# Mutating a minibinder against a Blautia peptidase family U32 C-terminal domain

A loop proline marks the binding site on the target, a peptidase family U32 C-terminal domain-containing protein from Blautia. It offers both a nonpolar ring and a backbone carbonyl, next to strands bearing aromatic and aliphatic side chains. The binder is a helical miniprotein of 93 residues. All structures and binding outcomes here are computed, and none is measured.

Target sequence: MKEYTYLGFVEELTPEGMAQITQRNKFSVGEKIEVMKPDGRNLEVTVRRILNEEGEEVESAPHPQQRLYVDVGVTFQPYDILRRQEETT

Starting binder sequence: SEEELRRMAEEFERLTDEFFERIGRDEVSEEFKALLPLFAKAASSATSESYTEAVAQLLREDAEDYSGDEAALLRRLAEMAEERARRLRRERQ

Structure prediction before any mutation:
Amino acid sequence: MKEYTYLGFVEELTPEGMAQITQRNKFSVGEKIEVMKPDGRNLEVTVRRILNEEGEEVESAPHPQQRLYVDVGVTFQPYDILRRQEETT
Amino acid sequence: SEEELRRMAEEFERLTDEFFERIGRDEVSEEFKALLPLFAKAASSATSESYTEAVAQLLREDAEDYSGDEAALLRRLAEMAEERARRLRRERQ
Repeated sequence: MKEYTYLGFVEELTPEGMAQITQRNKFSVGEKIEVMKPDGRNLEVTVRRILNEEGEEVESAPHPQQRLYVDVGVTFQPYDILRRQEETT
Repeated sequence: SEEELRRMAEEFERLTDEFFERIGRDEVSEEFKALLPLFAKAASSATSESYTEAVAQLLREDAEDYSGDEAALLRRLAEMAEERARRLRRERQ
């Protein structure tokens, strides 16, 4: 059975290529996530870095609606969607 | 098709404009105001059924964080995206 938890929506890119998102659900550095493209290509990636609004690196972001900057080691495009597939027992 | 993307963008924009005319832009949070153009652009770029379904799911999830007219708008937009996804499935076959 497949369920997905949506983590954020790429709003803009920083000059360094990190994705600016508004956090929707908690996720952490080291997690495997999907990057969904408008044309339907999905990429599996691992979260490398998360920066908070102040530019500080964090291990995870515990609050919904927090602005974050995320690096996953691949190039983002605007309007990419970040999600995590949930496993069921 | 390019024509359907344009139609989707126009309908999204129309619904959001009607919402703001009715409610007033100053009556909603800045966070909510930022969501709508983001979803409009995402929906108008989507050529994939699965991505369009993801847009609909995001709209439904965000609706749970709001109430009243804001939640109702997000749910209406989600229904529109779901209809678009069904059309994309049919067009593919």

In the starting model, binder helix 2 lies across target Phe9, Glu11 and Tyr79, and the following loop hydrogen-bonds, backbone to backbone, with target Pro38. On binder helix 3, Tyr51 sits among target Met36, Lys37, Pro38 and Ile81, Leu58 meets target Tyr6, Arg24 and Ile81, and Asp62 forms a salt bridge with target Arg24.

Each candidate is built on, and compared with, the current lead, initially the starting design. Residues belong to the binder unless labelled as the target's.

## 1. Phe39Tyr + Thr47Arg + Leu58Met

Phe39Tyr + Thr47Arg + Leu58Met likely leaves complex formation unaffected. On helix 2, Tyr39 stays against target Phe9 and adds a hydrogen bond to target Arg24. Arg47 retains the loop's backbone bond to target Pro38. Met58 adds packing with target Phe9 and a backbone hydrogen bond to target Arg24, while Ala54 loses target Met36. The added contacts bring no evident gain, and the starting design is kept.

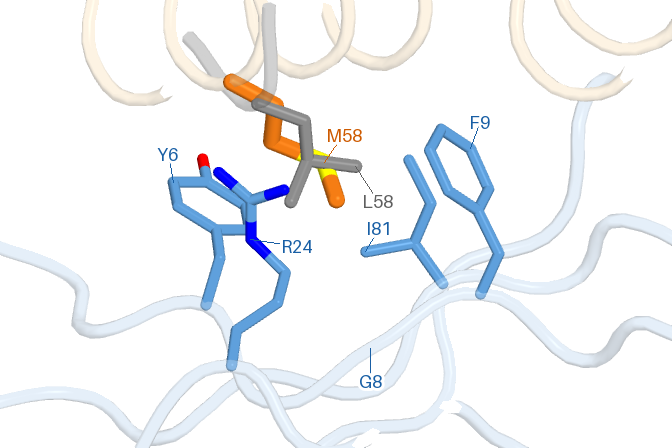
Leu58Met, with the old side chain in gray, the new one in orange, and target residues including Tyr6, Phe9, Arg24 and Ile81 in blue. The close-ups each come from a single predicted structure, whose polar contacts are dashed; the text follows the consensus of the predictions, so the two can differ.

## 2. Ser45Ile + Tyr51Gln + Leu58Pro

With Ser45Ile + Tyr51Gln + Leu58Pro, binding is expected to fall sharply relative to the current lead. The binder cannot be placed reliably, so its new contacts are unknown. Ser45 only grazes target Pro38, whereas Tyr51 and Leu58 are well packed. Losing the aromatic ring or putting proline inside helix 3 could each be damaging, but this candidate cannot separate them. It is discarded.

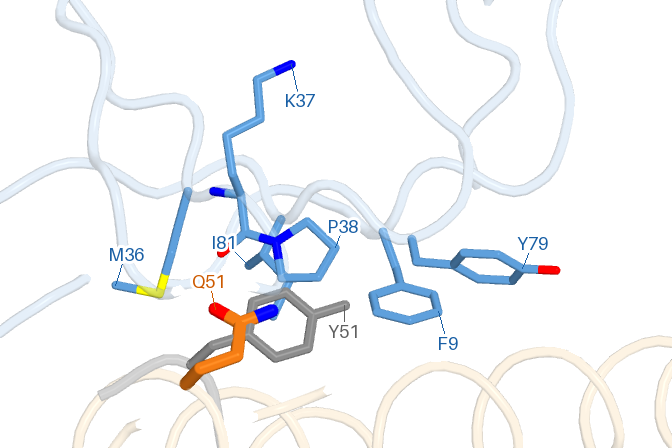
Tyr51Gln with target Met36, Lys37, Pro38, Tyr79 and Ile81.

## 3. Tyr51Glu

Tyr51Glu leaves the binder's predicted hold on the target far looser, and is rejected. Again no dependable bound arrangement emerges, this time from a single change. Tyrosine lays its ring against target Met36, Lys37, Pro38 and Ile81 and hydrogen-bonds to the backbone of target Tyr79. Glutamate presumably covers this largely nonpolar patch poorly and brings a charge that is costly to bury.

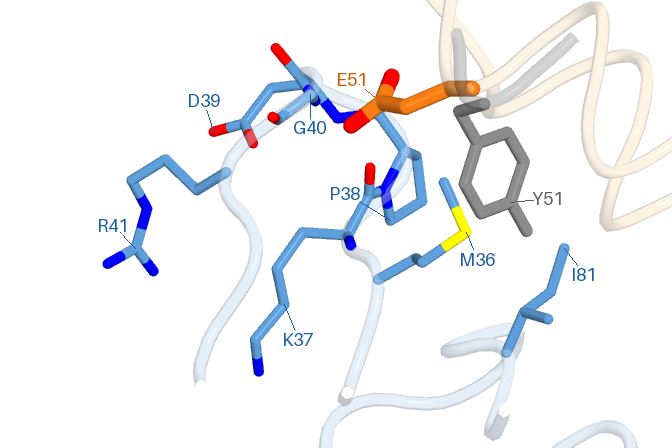
Tyr51Glu, laid onto the earlier design's pose, with target Met36, Lys37, Pro38 and Ile81.

## 4. Leu35Phe + Ala46Arg + Leu58Glu

Leu35Phe + Ala46Arg + Leu58Glu is modelled as an equivalent binder to the current lead. On helix 2, Phe35 reaches target Phe9 and Arg24, where leucine has no lasting contact. Glu58 keeps only target Tyr6, and Arg46 stays peripheral in the loop. Contact with target Phe9 also passes from Phe39 and Ala42 to Ala34. Gains and losses may cancel, and the mutations are not retained.

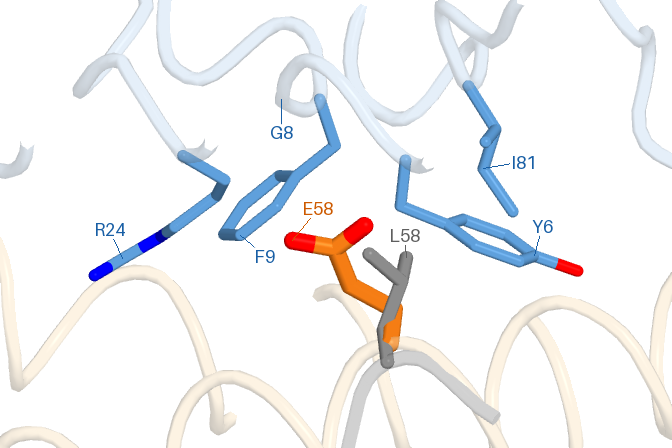
Leu58Glu with target Tyr6, Phe9, Arg24 and Ile81.

## 5. Ala46Val + Ala54Met + Asp65Gln

Ala46Val + Ala54Met + Asp65Gln likely has little effect on complex formation. On helix 3, the longer Met54 keeps target Met36 and exchanges target Tyr6 for target Ile81. Val46 and Gln65, like the residues they replace, only brush the target. Helix 2 trades contacts at Phe39 and Ala42 for others at Glu31, Ala34 and Leu35, apparently evenly. The current lead stands.

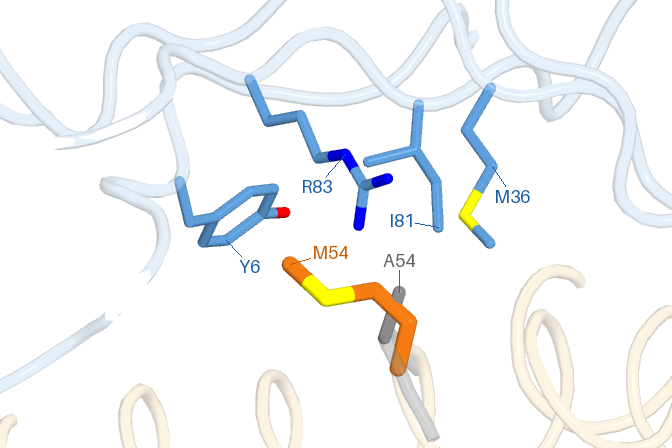
Ala54Met with target Tyr6, Met36, Ile81 and Arg83.

## 6. Leu38Phe + Phe39Met + Glu61Asn

With Leu38Phe + Phe39Met + Glu61Asn, binding is expected to stay level. Phe38 covers target Phe9, Glu11 and Tyr79 as leucine does, and Met39 remains on target Phe9. Asn61 gives up only a faint touch on target Tyr6. This face of helix 2 seems to accept hydrophobic side chains of different shapes. Nothing is carried forward.

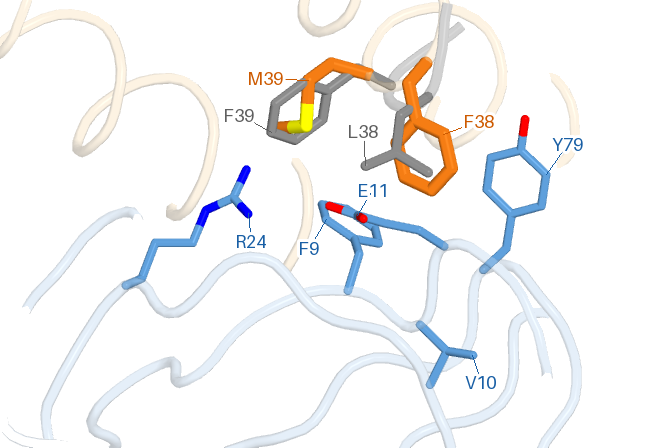
Leu38Phe + Phe39Met with target Phe9, Glu11, Arg24 and Tyr79.

## 7. Glu61Asp

Glu61Asp leaves the predicted hold on the target as it was. Either acid at this helix 3 position merely skims target Tyr6, so shortening the side chain while preserving its charge probably disturbs little. Glu61 stays.

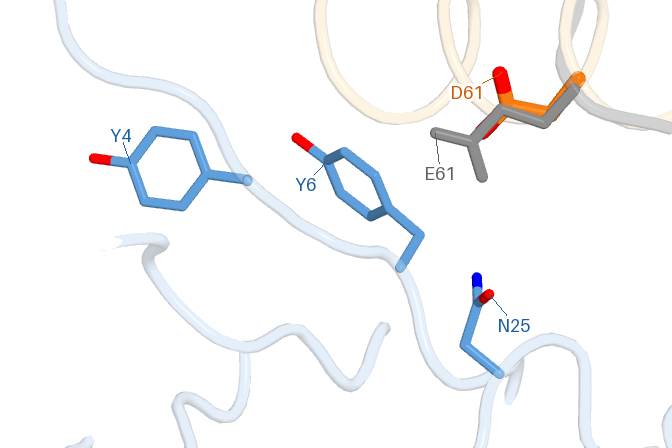
Glu61Asp with target Tyr4, Tyr6 and Asn25.

## 8. Asp65Arg

Relative to the current lead, Asp65Arg is predicted to make a better binder. On helix 3, Asp65 scarcely reaches target Gln65, whereas the longer arginine packs against it and forms a hydrogen bond. Glu61 also gains a salt bridge with target Arg24. Greater reach is a plausible cause, perhaps helped by less crowding of negative charge near Glu61 and Asp62. This candidate becomes the current lead.

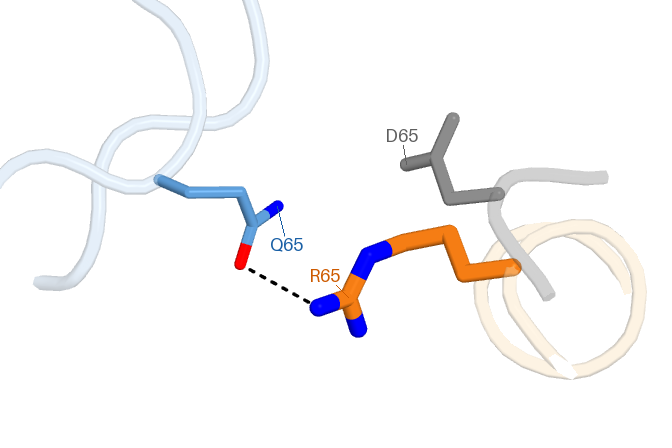
Binder mutation Asp65Arg with target Gln65.

## 9. Asp62Tyr

Asp62Tyr likely disfavors complex formation. Tyrosine rests against target Arg24 but cannot reproduce aspartate's salt bridge. Glu61 and Leu58 also lose their contacts with that arginine, while Arg65 sits close to its like charge and no longer hydrogen-bonds to target Gln65. The acid at 62 may therefore both hold target Arg24 and offset repulsion between the arginines. Asp62 is kept.

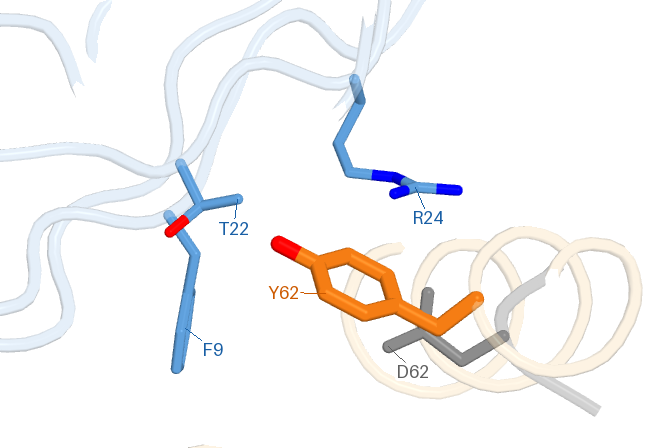
Asp62Tyr with target Phe9, Thr22 and Arg24.

## 10. Lys41Gly + Gln57Glu + Leu58Met

With Lys41Gly + Gln57Glu + Leu58Met, binding is expected to match the current lead. Lacking a side chain, Gly41 on helix 2 surrenders most of lysine's contact with target Tyr79. On helix 3, Glu57 adds a hydrogen bond to target Tyr6, and Met58 keeps leucine's partners while adding a backbone hydrogen bond to target Arg24. The polar gains may balance the lost packing. The candidate is set aside.

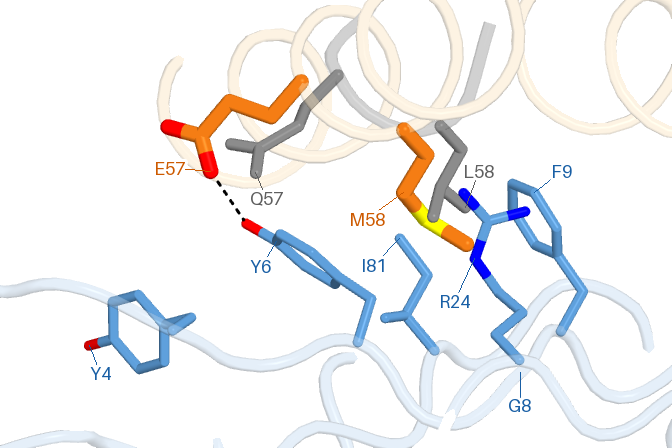
Gln57Glu + Leu58Met with target Tyr6, Phe9, Arg24 and Ile81.

## 11. Glu61Leu

Glu61Leu leaves the modelled grip essentially unchanged. Leucine replaces the salt bridge to target Arg24 with packing, and helix 2 meets target Phe9 through Leu35 in place of Phe39 and Ala42. The salt bridge from position 61 thus appears dispensable while Asp62 is present. The mutation is not adopted.

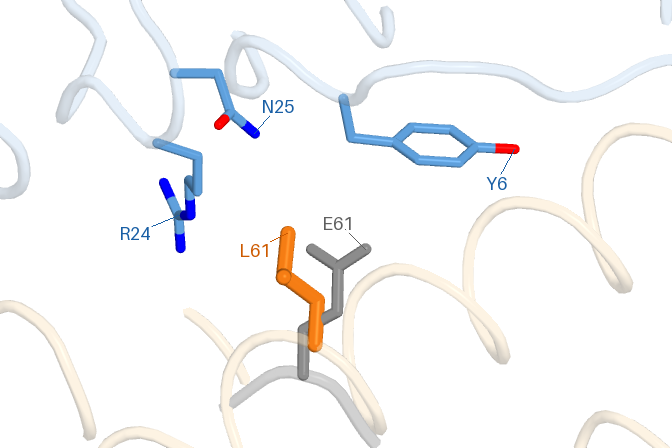
Glu61Leu with target Tyr6, Arg24 and Asn25.

## 12. Phe39Tyr + Thr47Ile + Arg65Asp

Phe39Tyr + Thr47Ile + Arg65Asp is predicted to make a poorer binder than the current lead. Tyr39 again hydrogen-bonds to target Arg24, and Ile47 preserves the backbone bond to target Pro38, but Asp65 forfeits the hydrogen bond and packing with target Gln65. Given candidate 8, this reversal is the likeliest cause, although the other mutations may contribute. The current lead is retained.

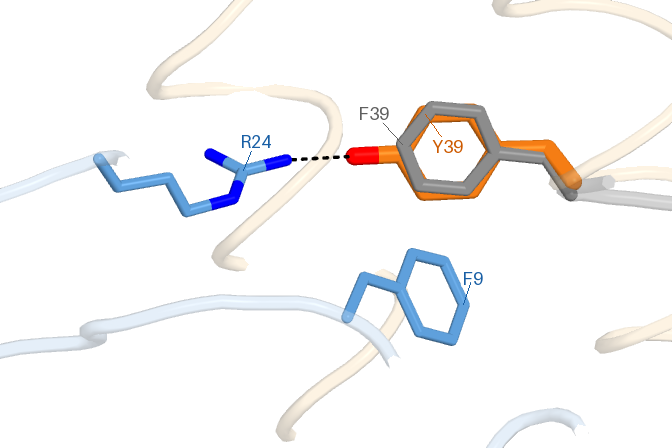
Phe39Tyr with target Phe9 and Arg24.

## 13. Lys41Ile + Ala42Val + Leu58Ile

Lys41Ile + Ala42Val + Leu58Ile likely favors complex formation. Ile41 keeps target Tyr79 and adds target Pro38, rings that suit a branched nonpolar side chain. Val42 loses target Phe9, as does Ile58, which retains target Tyr6, Arg24 and Ile81. Phe39 also leaves target Phe9, but Ala34 and Leu35 take it up, and Glu31 reaches target Thr22. Glu61 loses its salt bridge.

A better seating of helix 2 may explain the gain, although similar rearrangements accompany no improvement in candidates 5 and 11. No single mutation can be credited, and all three enter the new current lead.

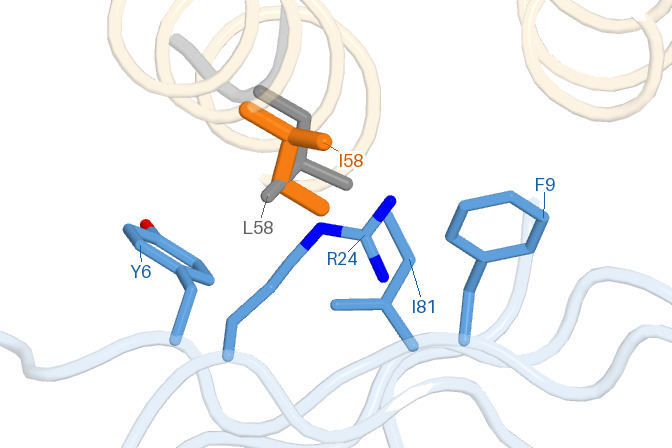
Leu58Ile with target Tyr6, Phe9, Arg24 and Ile81.

## 14. Glu31Ser

With Glu31Ser, binding is expected to remain level with the current lead. Glutamate on helix 2 leans on target Thr22, whereas the smaller serine hydrogen-bonds to it. The interactions seem to be of similar worth, and Glu31 remains.

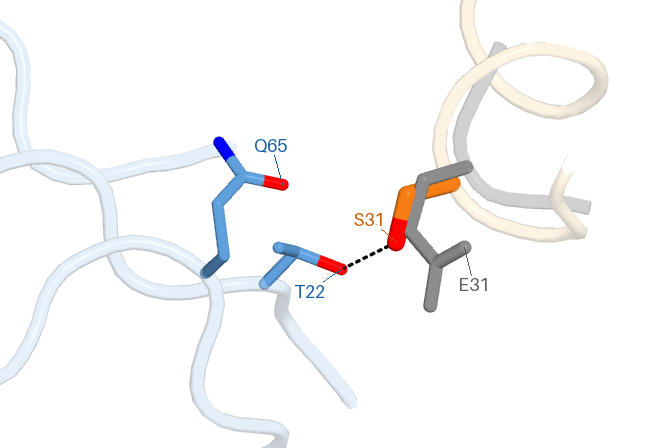
Glu31Ser with target Thr22 and Gln65.

## 15. Ile41Met + Ala54Leu + Glu61Lys

Ile41Met + Ala54Leu + Glu61Lys loosens the predicted hold on the target. Met41 retains target Pro38 and Tyr79, but Leu54 exchanges target Tyr6 and Met36 for target Ile81, and Gln57 loses target Tyr6 too. Lys61 finds no stable partner, where glutamate skims that tyrosine. Leucine may fit position 54 awkwardly, though methionine's tolerance in candidate 5 argues against size alone. The charge reversal at 61 could also matter. The candidate is dropped.

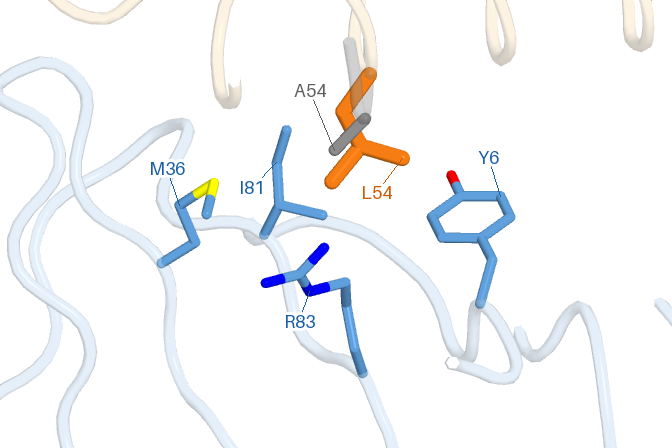
Ala54Leu with target Tyr6, Met36, Ile81 and Arg83.

## 16. Glu31Leu + Leu38Ala + Tyr51Val

Glu31Leu + Leu38Ala + Tyr51Val is computed to make a far poorer binder than the current lead. Leu31 loses target Thr22, and Ala38 loses target Phe9, Tyr79 and Ile81. Val51 keeps only target Met36 and Pro38, without tyrosine's hydrogen bond. The binder shifts, bringing Leu36, Pro37 and Ala40 onto target Phe9. Shrinking central side chains on both helices probably undermines the fit, though their shares are unresolved. None of these mutations is kept.

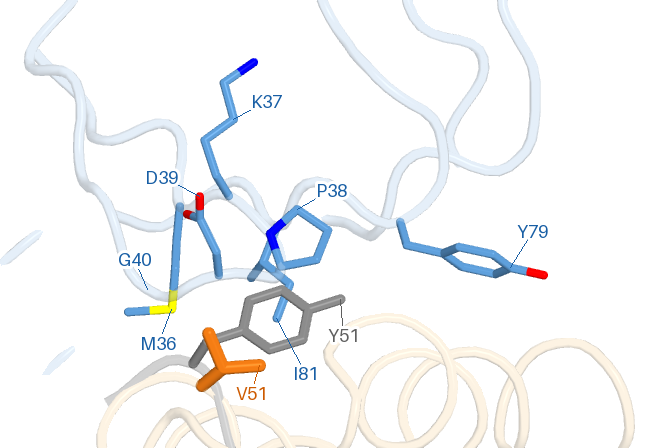
Tyr51Val with target Met36, Lys37, Pro38, Tyr79 and Ile81.

## 17. Tyr51Phe + Ile58Ala + Arg65Gln

Tyr51Phe + Ile58Ala + Arg65Gln likely disfavors complex formation strongly. Phe51 preserves the ring's packing but lacks the hydroxyl for bonding to the backbone of target Tyr79. Ala58 keeps target Tyr6 but falls short of target Arg24 and Ile81, and binder Gln65 loses arginine's contact with target Gln65. Glu31, Ala34 and Ala46 also shed contacts. Any of these losses could contribute, so the hydroxyl's own value remains uncertain. The current lead is unchanged.

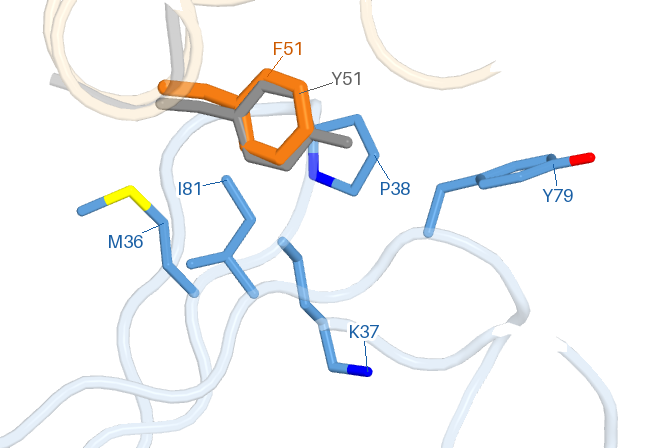
Tyr51Phe with target Met36, Lys37, Pro38, Tyr79 and Ile81.

## The resulting design

The best design overall is candidate 13, carrying Lys41Ile + Ala42Val + Leu58Ile + Asp65Arg. It is predicted to bind far better than the starting design, and its interface is modelled with confidence.

Final binder sequence: SEEELRRMAEEFERLTDEFFERIGRDEVSEEFKALLPLFAIVASSATSESYTEAVAQILREDAERYSGDEAALLRRLAEMAEERARRLRRERQ

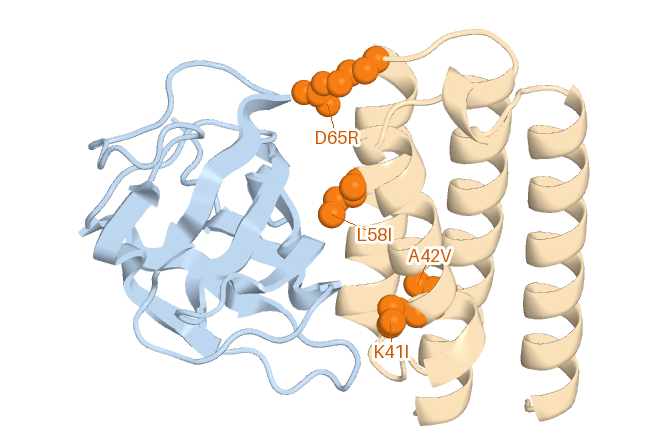
The whole final complex, with the target in pale blue, the binder in pale orange, and side chains that differ from the start as orange spheres.

## What this target wants from a binder

The predictions most clearly favor tyrosine at binder position 51, with its ring against target Met36, Lys37, Pro38 and Ile81 and its hydroxyl bonded to the backbone of target Tyr79. Further along helix 3, they favor aspartate at 62 to pair with target Arg24 and arginine at 65 to reach target Gln65. Alanine at 54 and isoleucine at 58 fit between these sites, although position 58 accepts several sizeable side chains.

On helix 2, the favored design presents a hydrophobic face, with Ala34, Leu35, Pro37, Leu38 and Ile41 spread over target Phe9, Tyr79 and Pro38. Loop positions 47 and 48 engage target Pro38 through their backbone. Positions 31, 39, 46 and 61 tolerate some variation, and extra hydrogen bonds do not reliably improve predicted binding.

The predictions argue against replacing Tyr51, giving up the acid at 62, or returning to aspartate at 65. Proline or alanine at 58, alanine at 38, leucine at 54 and lysine at 61 also warrant caution, though each appears only in combination with other mutations.